The target was a copper-binding protein from Alcanivorax.

Target sequence: MTVLRVRALVALTTFLWAQGSWGHGILPDEIPMAAGTALREPGQLTATPVLFSKRWQPAQLSFPQGVSRALTFTNHSDDWHLFALGDNTALRDQNLIHRLMPDLRKDYPNTRLSEPGSTVSLPWRFDVAGLFELRCVRADHQQQEPSLLIKVVPYTPPR

Starting minibinder sequence: EAGSLGGMSAAEIREARRRRFLGMMLEESQSEYNAIKFKTSEAAEEMKERLRAVIELVKEKLA

Predicted structure:
Amino acid sequence: MTVLRVRALVALTTFLWAQGSWGHGILPDEIPMAAGTALREPGQLTATPVLFSKRWQPAQLSFPQGVSRALTFTNHSDDWHLFALGDNTALRDQNLIHRLMPDLRKDYPNTRLSEPGSTVSLPWRFDVAGLFELRCVRADHQQQEPSLLIKVVPYTPPR
Amino acid sequence: EAGSLGGMSAAEIREARRRRFLGMMLEESQSEYNAIKFKTSEAAEEMKERLRAVIELVKEKLA
Repeated sequence: MTVLRVRALVALTTFLWAQGSWGHGILPDEIPMAAGTALREPGQLTATPVLFSKRWQPAQLSFPQGVSRALTFTNHSDDWHLFALGDNTALRDQNLIHRLMPDLRKDYPNTRLSEPGSTVSLPWRFDVAGLFELRCVRADHQQQEPSLLIKVVPYTPPR
Repeated sequence: EAGSLGGMSAAEIREARRRRFLGMMLEESQSEYNAIKFKTSEAAEEMKERLRAVIELVKEKLA
């Protein structure tokens, strides 16, 4: 009983940190981020598979502003990653936070923990035009990890 | 319109969204700190110190 209770407390604490506060209590369905809007469920979204090893395959993607996709990352490297989607400033912020909490393996709305050999999904709406990156935000991986470049082409509303 | 509702450029929208997310991180980090505020284990004290550092970093970026 004592061992089971200790394991339950550790598992609960780990679950809260792994899920972050976004998964505790009332969770918003959509969260605006610099690179677009994080979606809670993949639903019927078209999957966009991408592969990481030493480089991203493909190394570039382009979307019309307003499309929603389930970005699906496969990690073929020998290390775990925190793959985050953002612009340069937002990803730099996340690098600094990881430096302060280096054991953090937390999934933020724009971030997925990816173990070697795993495949994870990031449901996303590309509703902000611009140039974005998908890359690892671990502080010990910063700026030397290759980025997947994502261009979101501006939408011009009909007259 | 350059990706803006209400007159904001795409770059201004990205900055506003970044700041909103930092604000959410601040509130969440403060909530996590408060949830373990009175715990005295070595693990809890280390976590509180790291949360305090994150809170201060985010406050500086929002200043």

All structures and changes in binding described here are the predictions of a computational model, and none was observed in an experiment.

## Mutant 1: R20L and M24V

The starting design served as the first parent, and R20L and M24V altered its first helix. Binder R20 had rested against target P32, and M24 against target W22 and I31. The mutant ranked worse and was set aside.

Neither new residue kept a steady contact, and binder E32 also lost its salt bridge to target K106. Valine was probably too short to reach the surface methionine had covered, although the two swaps were not tested separately.

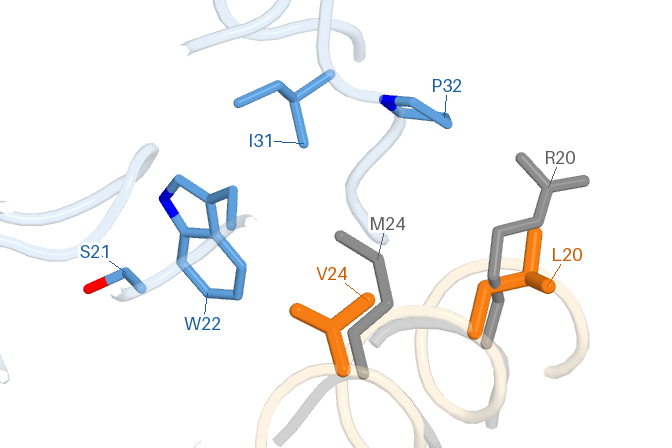
M24V and R20L near target S21, W22, I31 and P32, with old side chains in gray, new ones in orange and target residues in blue. The close-ups each come from a single predicted structure, whose polar contacts are dashed; the text counts only contacts that most of the models share.

## Mutant 2: R18F and F21W

R18F removed an arginine that touched target T89 and A90 and formed a salt bridge with D93. F21W enlarged a ring lying among target W22, M33, Y108 and P109. Together they were expected to reduce affinity sharply.

The binder could no longer be placed on the target with confidence, so there were no new contacts to interpret. Lost charge pairing, excess bulk or both may have been responsible.

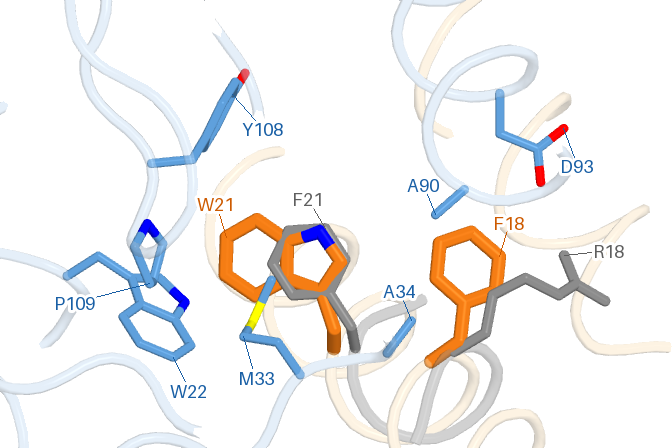
F21W and R18F with target W22, M33, A34, A90, D93, Y108 and P109.

## Mutant 3: R50W and K61Q

R50W and K61Q took two positive charges from the binder's second helix. R50 had touched target M101 and P102 and paired with D103, while K61 had paired with target D93. This mutant ranked far worse than the parent.

Both salt bridges disappeared: W50 kept only target M101, and Q61 merely grazed target D93 and L96. Binder M47 also shifted from target M101 to L9 and T13. The bulky tryptophan may have disturbed how the helix sat, but losing the lysine was also a plausible cause.

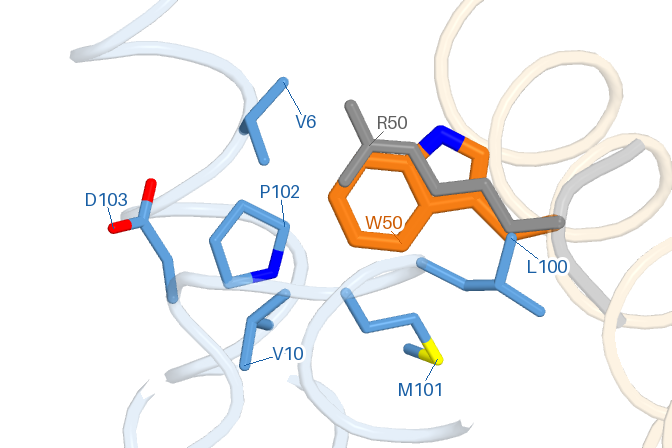
R50W beside target L100, M101, P102 and D103.

## Mutant 4: F21N

F21N put a small polar amide in place of the ring that contacted target W22, M33, Y108 and P109. The swap was expected to enhance affinity, and the mutant became the parent.

N21 still touched target W22 and M33, and it added a hydrogen bond to the target backbone at P32. A phenylalanine side chain cannot make that bond, which apparently outweighed the lost packing against target Y108 and P109.

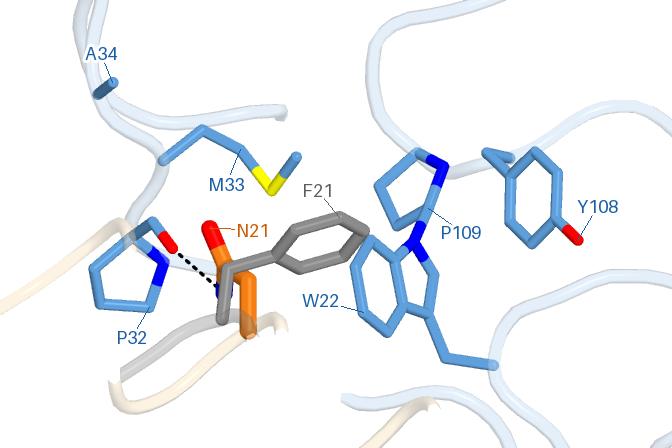
F21N among target W22, P32, M33, A34, Y108 and P109.

## Mutant 5: R14Y

R14Y replaced an arginine that lay against target A34, V128 and F132, formed a salt bridge with D87 and hydrogen-bonded to the backbone of A129. On its own, this swap made the design rank far worse.

Y14 touched target A34 and hydrogen-bonded to D87, but gave up the other contacts. Arginine likely suited this site because its long stem can cover nonpolar surface while its charged tip serves several polar partners. A new salt bridge from binder E28 to target K106 did not make up the difference.

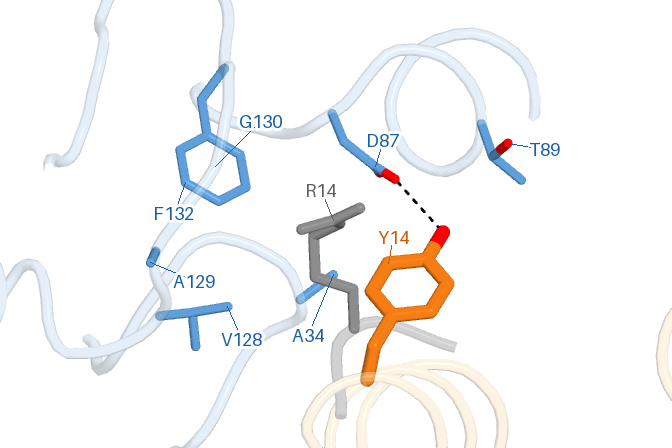
R14Y with target A34, D87, V128, A129 and F132.

## Mutant 6: R20N and R50Q

R20N and R50Q turned two arginines into neutral amides. In the current parent, R20 only brushed target P32, and R50 touched target M101 without its earlier salt bridge. The pair ranked better and was carried forward alongside F21N.

N20 had no lasting contact and Q50 stayed on target M101, so the contacts did not explain the gain. Shedding long, charged side chains with no partner on the target may have helped, but neither swap could be credited individually.

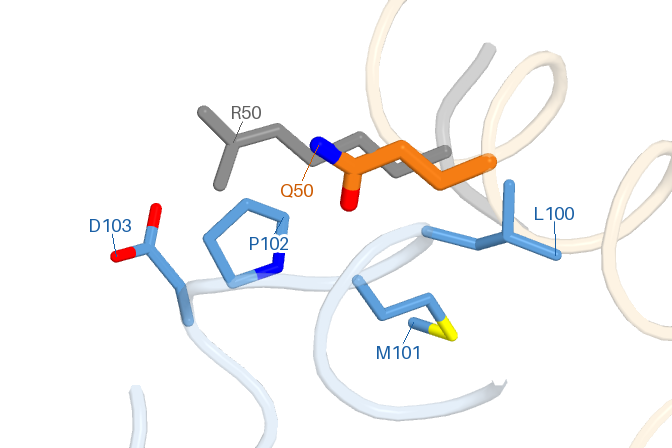
R50Q near target L100, M101, P102 and D103.

## Mutant 7: A2E and S31A

A2E changed a binder loop residue with no stable target contact, and S31A changed a first-helix serine that grazed target H24. The ranking hardly moved, and the parent was retained.

Neither E2 nor A31 engaged the target, suggesting that the serine's hydroxyl group had contributed little.

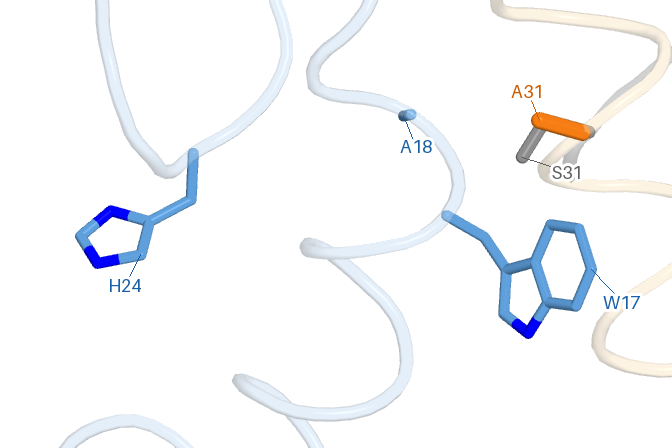
S31A near target W17, A18 and H24.

## Mutant 8: A2E and G3P

A2E was next combined with G3P, at the binder's N-terminus, where neither original residue held on to the target. Predicted affinity was essentially unchanged, and the pair was not kept.

The new residues also stayed clear of the interface. Proline restricts a backbone much more than glycine does, but any stiffening here seemed irrelevant to the target.

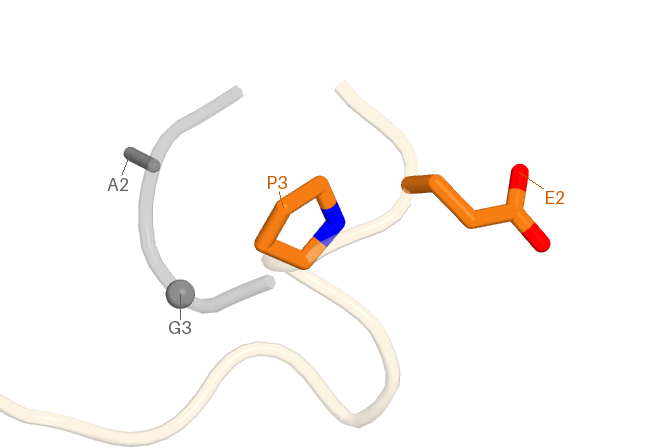
G3P and A2E, with the old binder overlaid on the new pose and no target residue near enough to draw.

## Mutant 9: T40E and Q50K

T40E altered a binder loop residue outside the interface, while Q50K returned a positive charge to the position touching target M101. The mutant ranked level with the parent, which stayed in place.

E40 found no partner, whereas K50 kept target M101 and formed a salt bridge with D103. Such bridges often yield little at a protein surface, since both charges must give up favorable interactions with water, and that may have applied here.

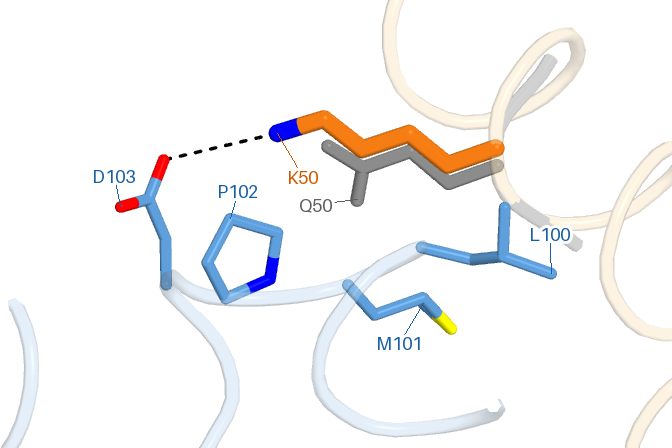
Q50K beside target L100, M101, P102 and D103.

## Mutant 10: N21F and K39R

N21F restored the original ring where asparagine touched target M33 and bonded to the backbone of P32. K39R changed a loop lysine with no steady target contact. The combination ranked worse.

F21 regained target Y108 and P109 but lost the hydrogen bond, and binder R18 switched its salt bridge from target D87 to D93. R39 remained uninvolved. Read alongside mutant 4, this supported the idea that the backbone bond was worth more than the aromatic packing.

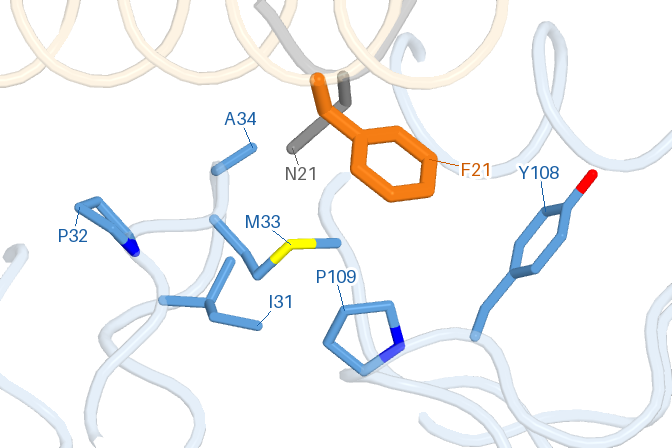
N21F with target I31, P32, M33, A34, Y108 and P109.

## Mutant 11: A2E and V58L

A2E, at a position without target contacts, was paired with V58L, which lengthened a second-helix residue that lightly touched target I97. These swaps were expected to enhance affinity, and both passed into the new parent.

E2 still had no partner, and L58 still only brushed target I97. Elsewhere, binder E28 gained target W17, while binder M25 lost target I97. The two neutral results involving A2E pointed toward V58L, perhaps because leucine favors a helix more than valine does. However, V58L was never tried alone, and the contacts offered no clear explanation.

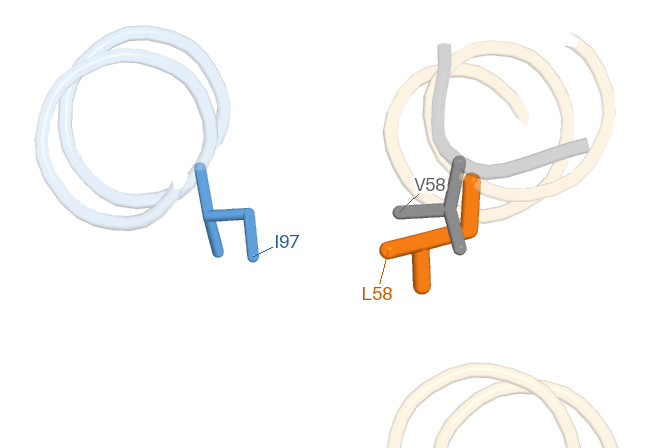
V58L next to target I97.

## Mutant 12: M24F

M24F replaced a methionine that lay against target W22 and shared a backbone hydrogen bond with target S21. A large reduction in affinity was predicted.

F24 kept target W22 but not the hydrogen bond. Binder R18 also lost its packing against target A34 and D87, and binder E28 lost target W17. The rigid ring may have nudged the first helix out of place. Together with the valine in mutant 1, this suggested a need for a long, flexible side chain, beyond simple hydrophobicity.

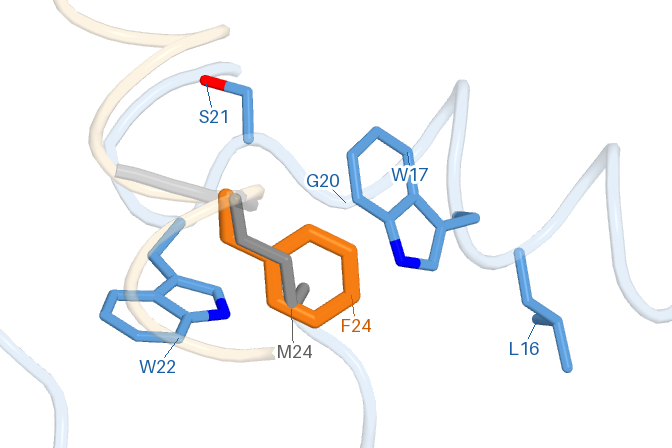
M24F with target L16, W17, G20, S21 and W22.

## Mutant 13: A43F and L51W

A43F and L51W added aromatic bulk to the second helix, where A43 had touched target R5 and L51 target M101. The mutant ranked about the same and was not adopted.

W51 reached target L104 as well as M101, while F43 had no persistent contact. Binder R18 again traded target D87 for D93. Gains and losses may have canceled out, or each may have mattered little.

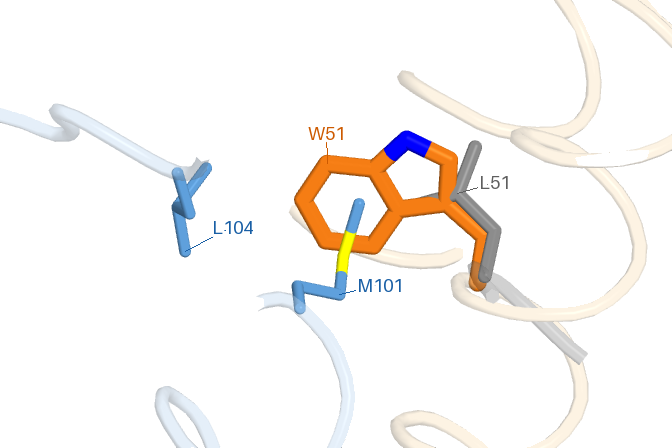
L51W beside target M101 and L104.

## Mutant 14: R14Q and V54M

R14Q removed the arginine that paired with target D87, bonded to the A129 backbone and covered V128 and F132. V54M lengthened a valine nestled among target I97, L100 and M101. The swaps were expected to reduce affinity.

Q14 lay against target A34, V128 and F132 but made neither polar interaction, and M54 lost target L100. As with R14Y, the missing charged tip was a likely cause, although V54M could have contributed.

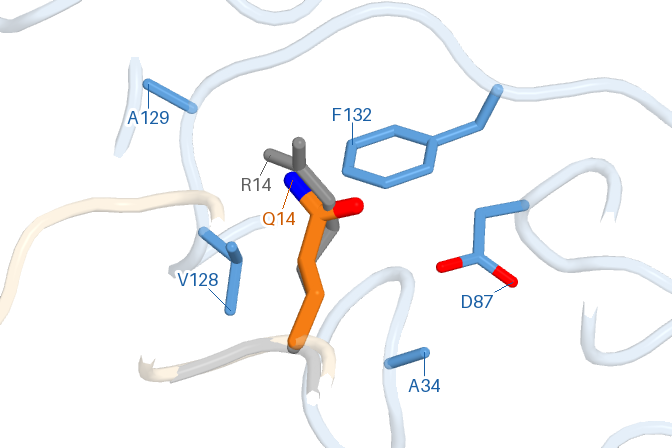
R14Q with target A34, D87, V128, A129 and F132, the old binder overlaid on the new pose.

## Mutant 15: R17I and R18E

R17I replaced an arginine that touched target P32 and M33, bonded to the backbone of M33 and G36, and paired with D127. R18E reversed the charge of a residue that paired with target D87 and touched A34, T89 and A90. The mutant ranked far worse.

No reliable bound arrangement emerged. Isoleucine's side chain cannot form hydrogen bonds, and glutamate would probably be repelled by target D87 and D93, so either swap could have done the damage.

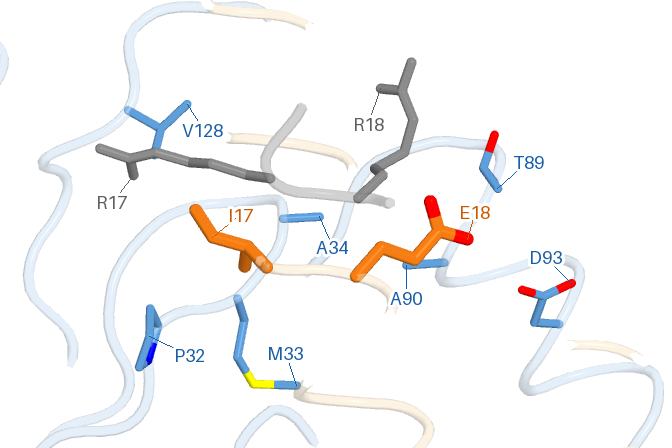
R17I and R18E with target P32, M33, A34, T89, A90, D93 and V128.

## Mutant 16: M47E

M47E introduced a negative charge where the binder's methionine had contacted target L9 and M101. Expected affinity stayed about the same, so the parent was kept.

E47 only skimmed target M101, and binder E28 lost target W17. Those contacts were apparently dispensable: a residue can sit at an interface without contributing much to it.

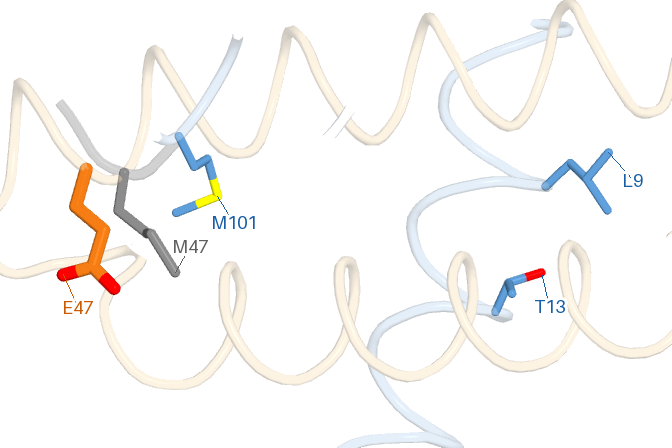
M47E near target L9, T13 and M101.

## Mutant 17: A10S and E32G

A10S added a hydroxyl to a residue that grazed target V128 and A129, while E32G removed a side chain resting on target L16. The mutant ranked neither better nor worse and was left behind.

S10 settled against target A129, and G32 kept only a faint contact with target L16. Binder E42 and E46 gained salt bridges to target R5, and binder M47 reached target L12. These additions may have been weak, or offset by glycine's tendency to loosen a helix.

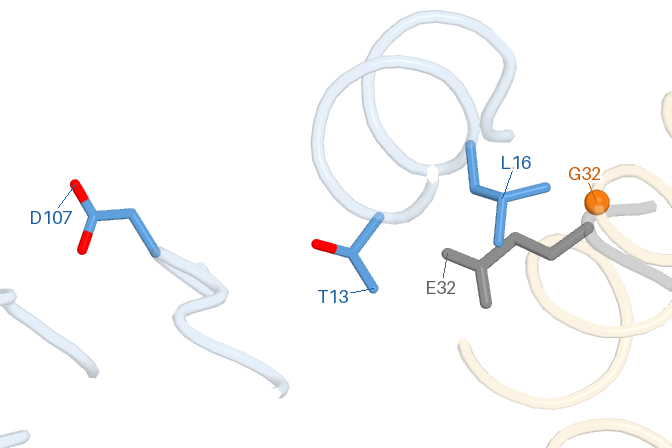
E32G with target T13, L16 and D107.

## Mutant 18: A10P and A11E

A10P and A11E fell near the start of the first helix, where A10 lightly touched target V128 and A129 and A11 had no regular partner. The ranking was little changed, and neither swap was kept.

P10 made the same glancing contacts, and E11 made no steady ones. Proline was probably tolerated because a helix's first turn does not need the backbone hydrogen that proline lacks.

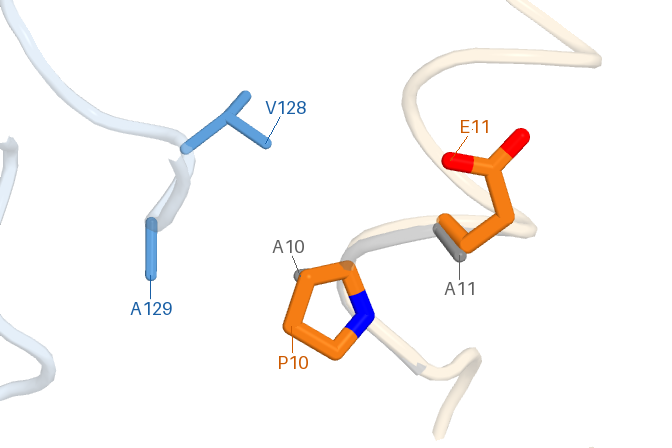
A10P and A11E near target V128 and A129.

## The best design and what the target favored

Mutant 11 was the best design overall. It carried A2E, R20N, F21N, R50Q and V58L, ranked far better than the starting design, and had a confidently predicted interface.

Final sequence: EEGSLGGMSAAEIREARRRNNLGMMLEESQSEYNAIKFKTSEAAEEMKEQLRAVIELLKEKLA

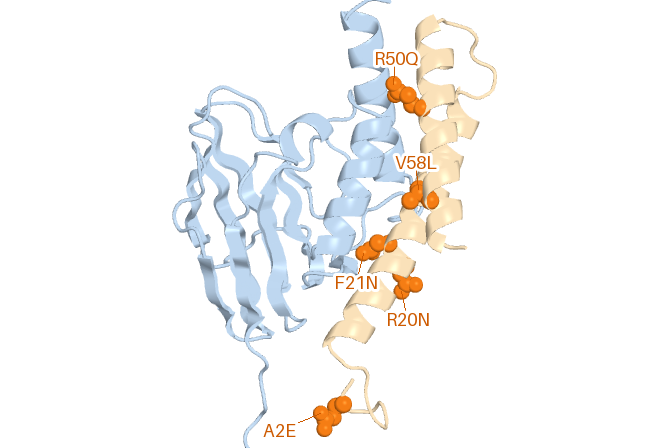
The whole final complex, with the target in pale blue, the binder in pale orange and side chains that differ from the start as orange spheres.

The predictions favored arginines at binder positions 14, 17 and 18, facing target D87, D127 and nearby backbone groups. The evidence was clearest for R14, since the other two were changed only in double mutants. Further along that helix, position 21 did best with a small amide able to bond to the backbone of target P32, and position 24 with a flexible methionine against target W22.

On the second helix, the favored design laid nonpolar A53, V54 and L57 against the target patch of L96, I97, L100 and M101, and kept binder K61 paired with target D93, though none of these was tested alone. Neutral amides at binder positions 20 and 50 were favored as a pair, as were leucine at 58 and glutamate at 2.

The predictions argued against removing or reversing the charges of the arginine cluster, placing aromatic rings at binder positions 14, 21 or 24, and combining R50W with K61Q. Extra salt bridges at the edge of the interface brought no clear gain in predicted affinity.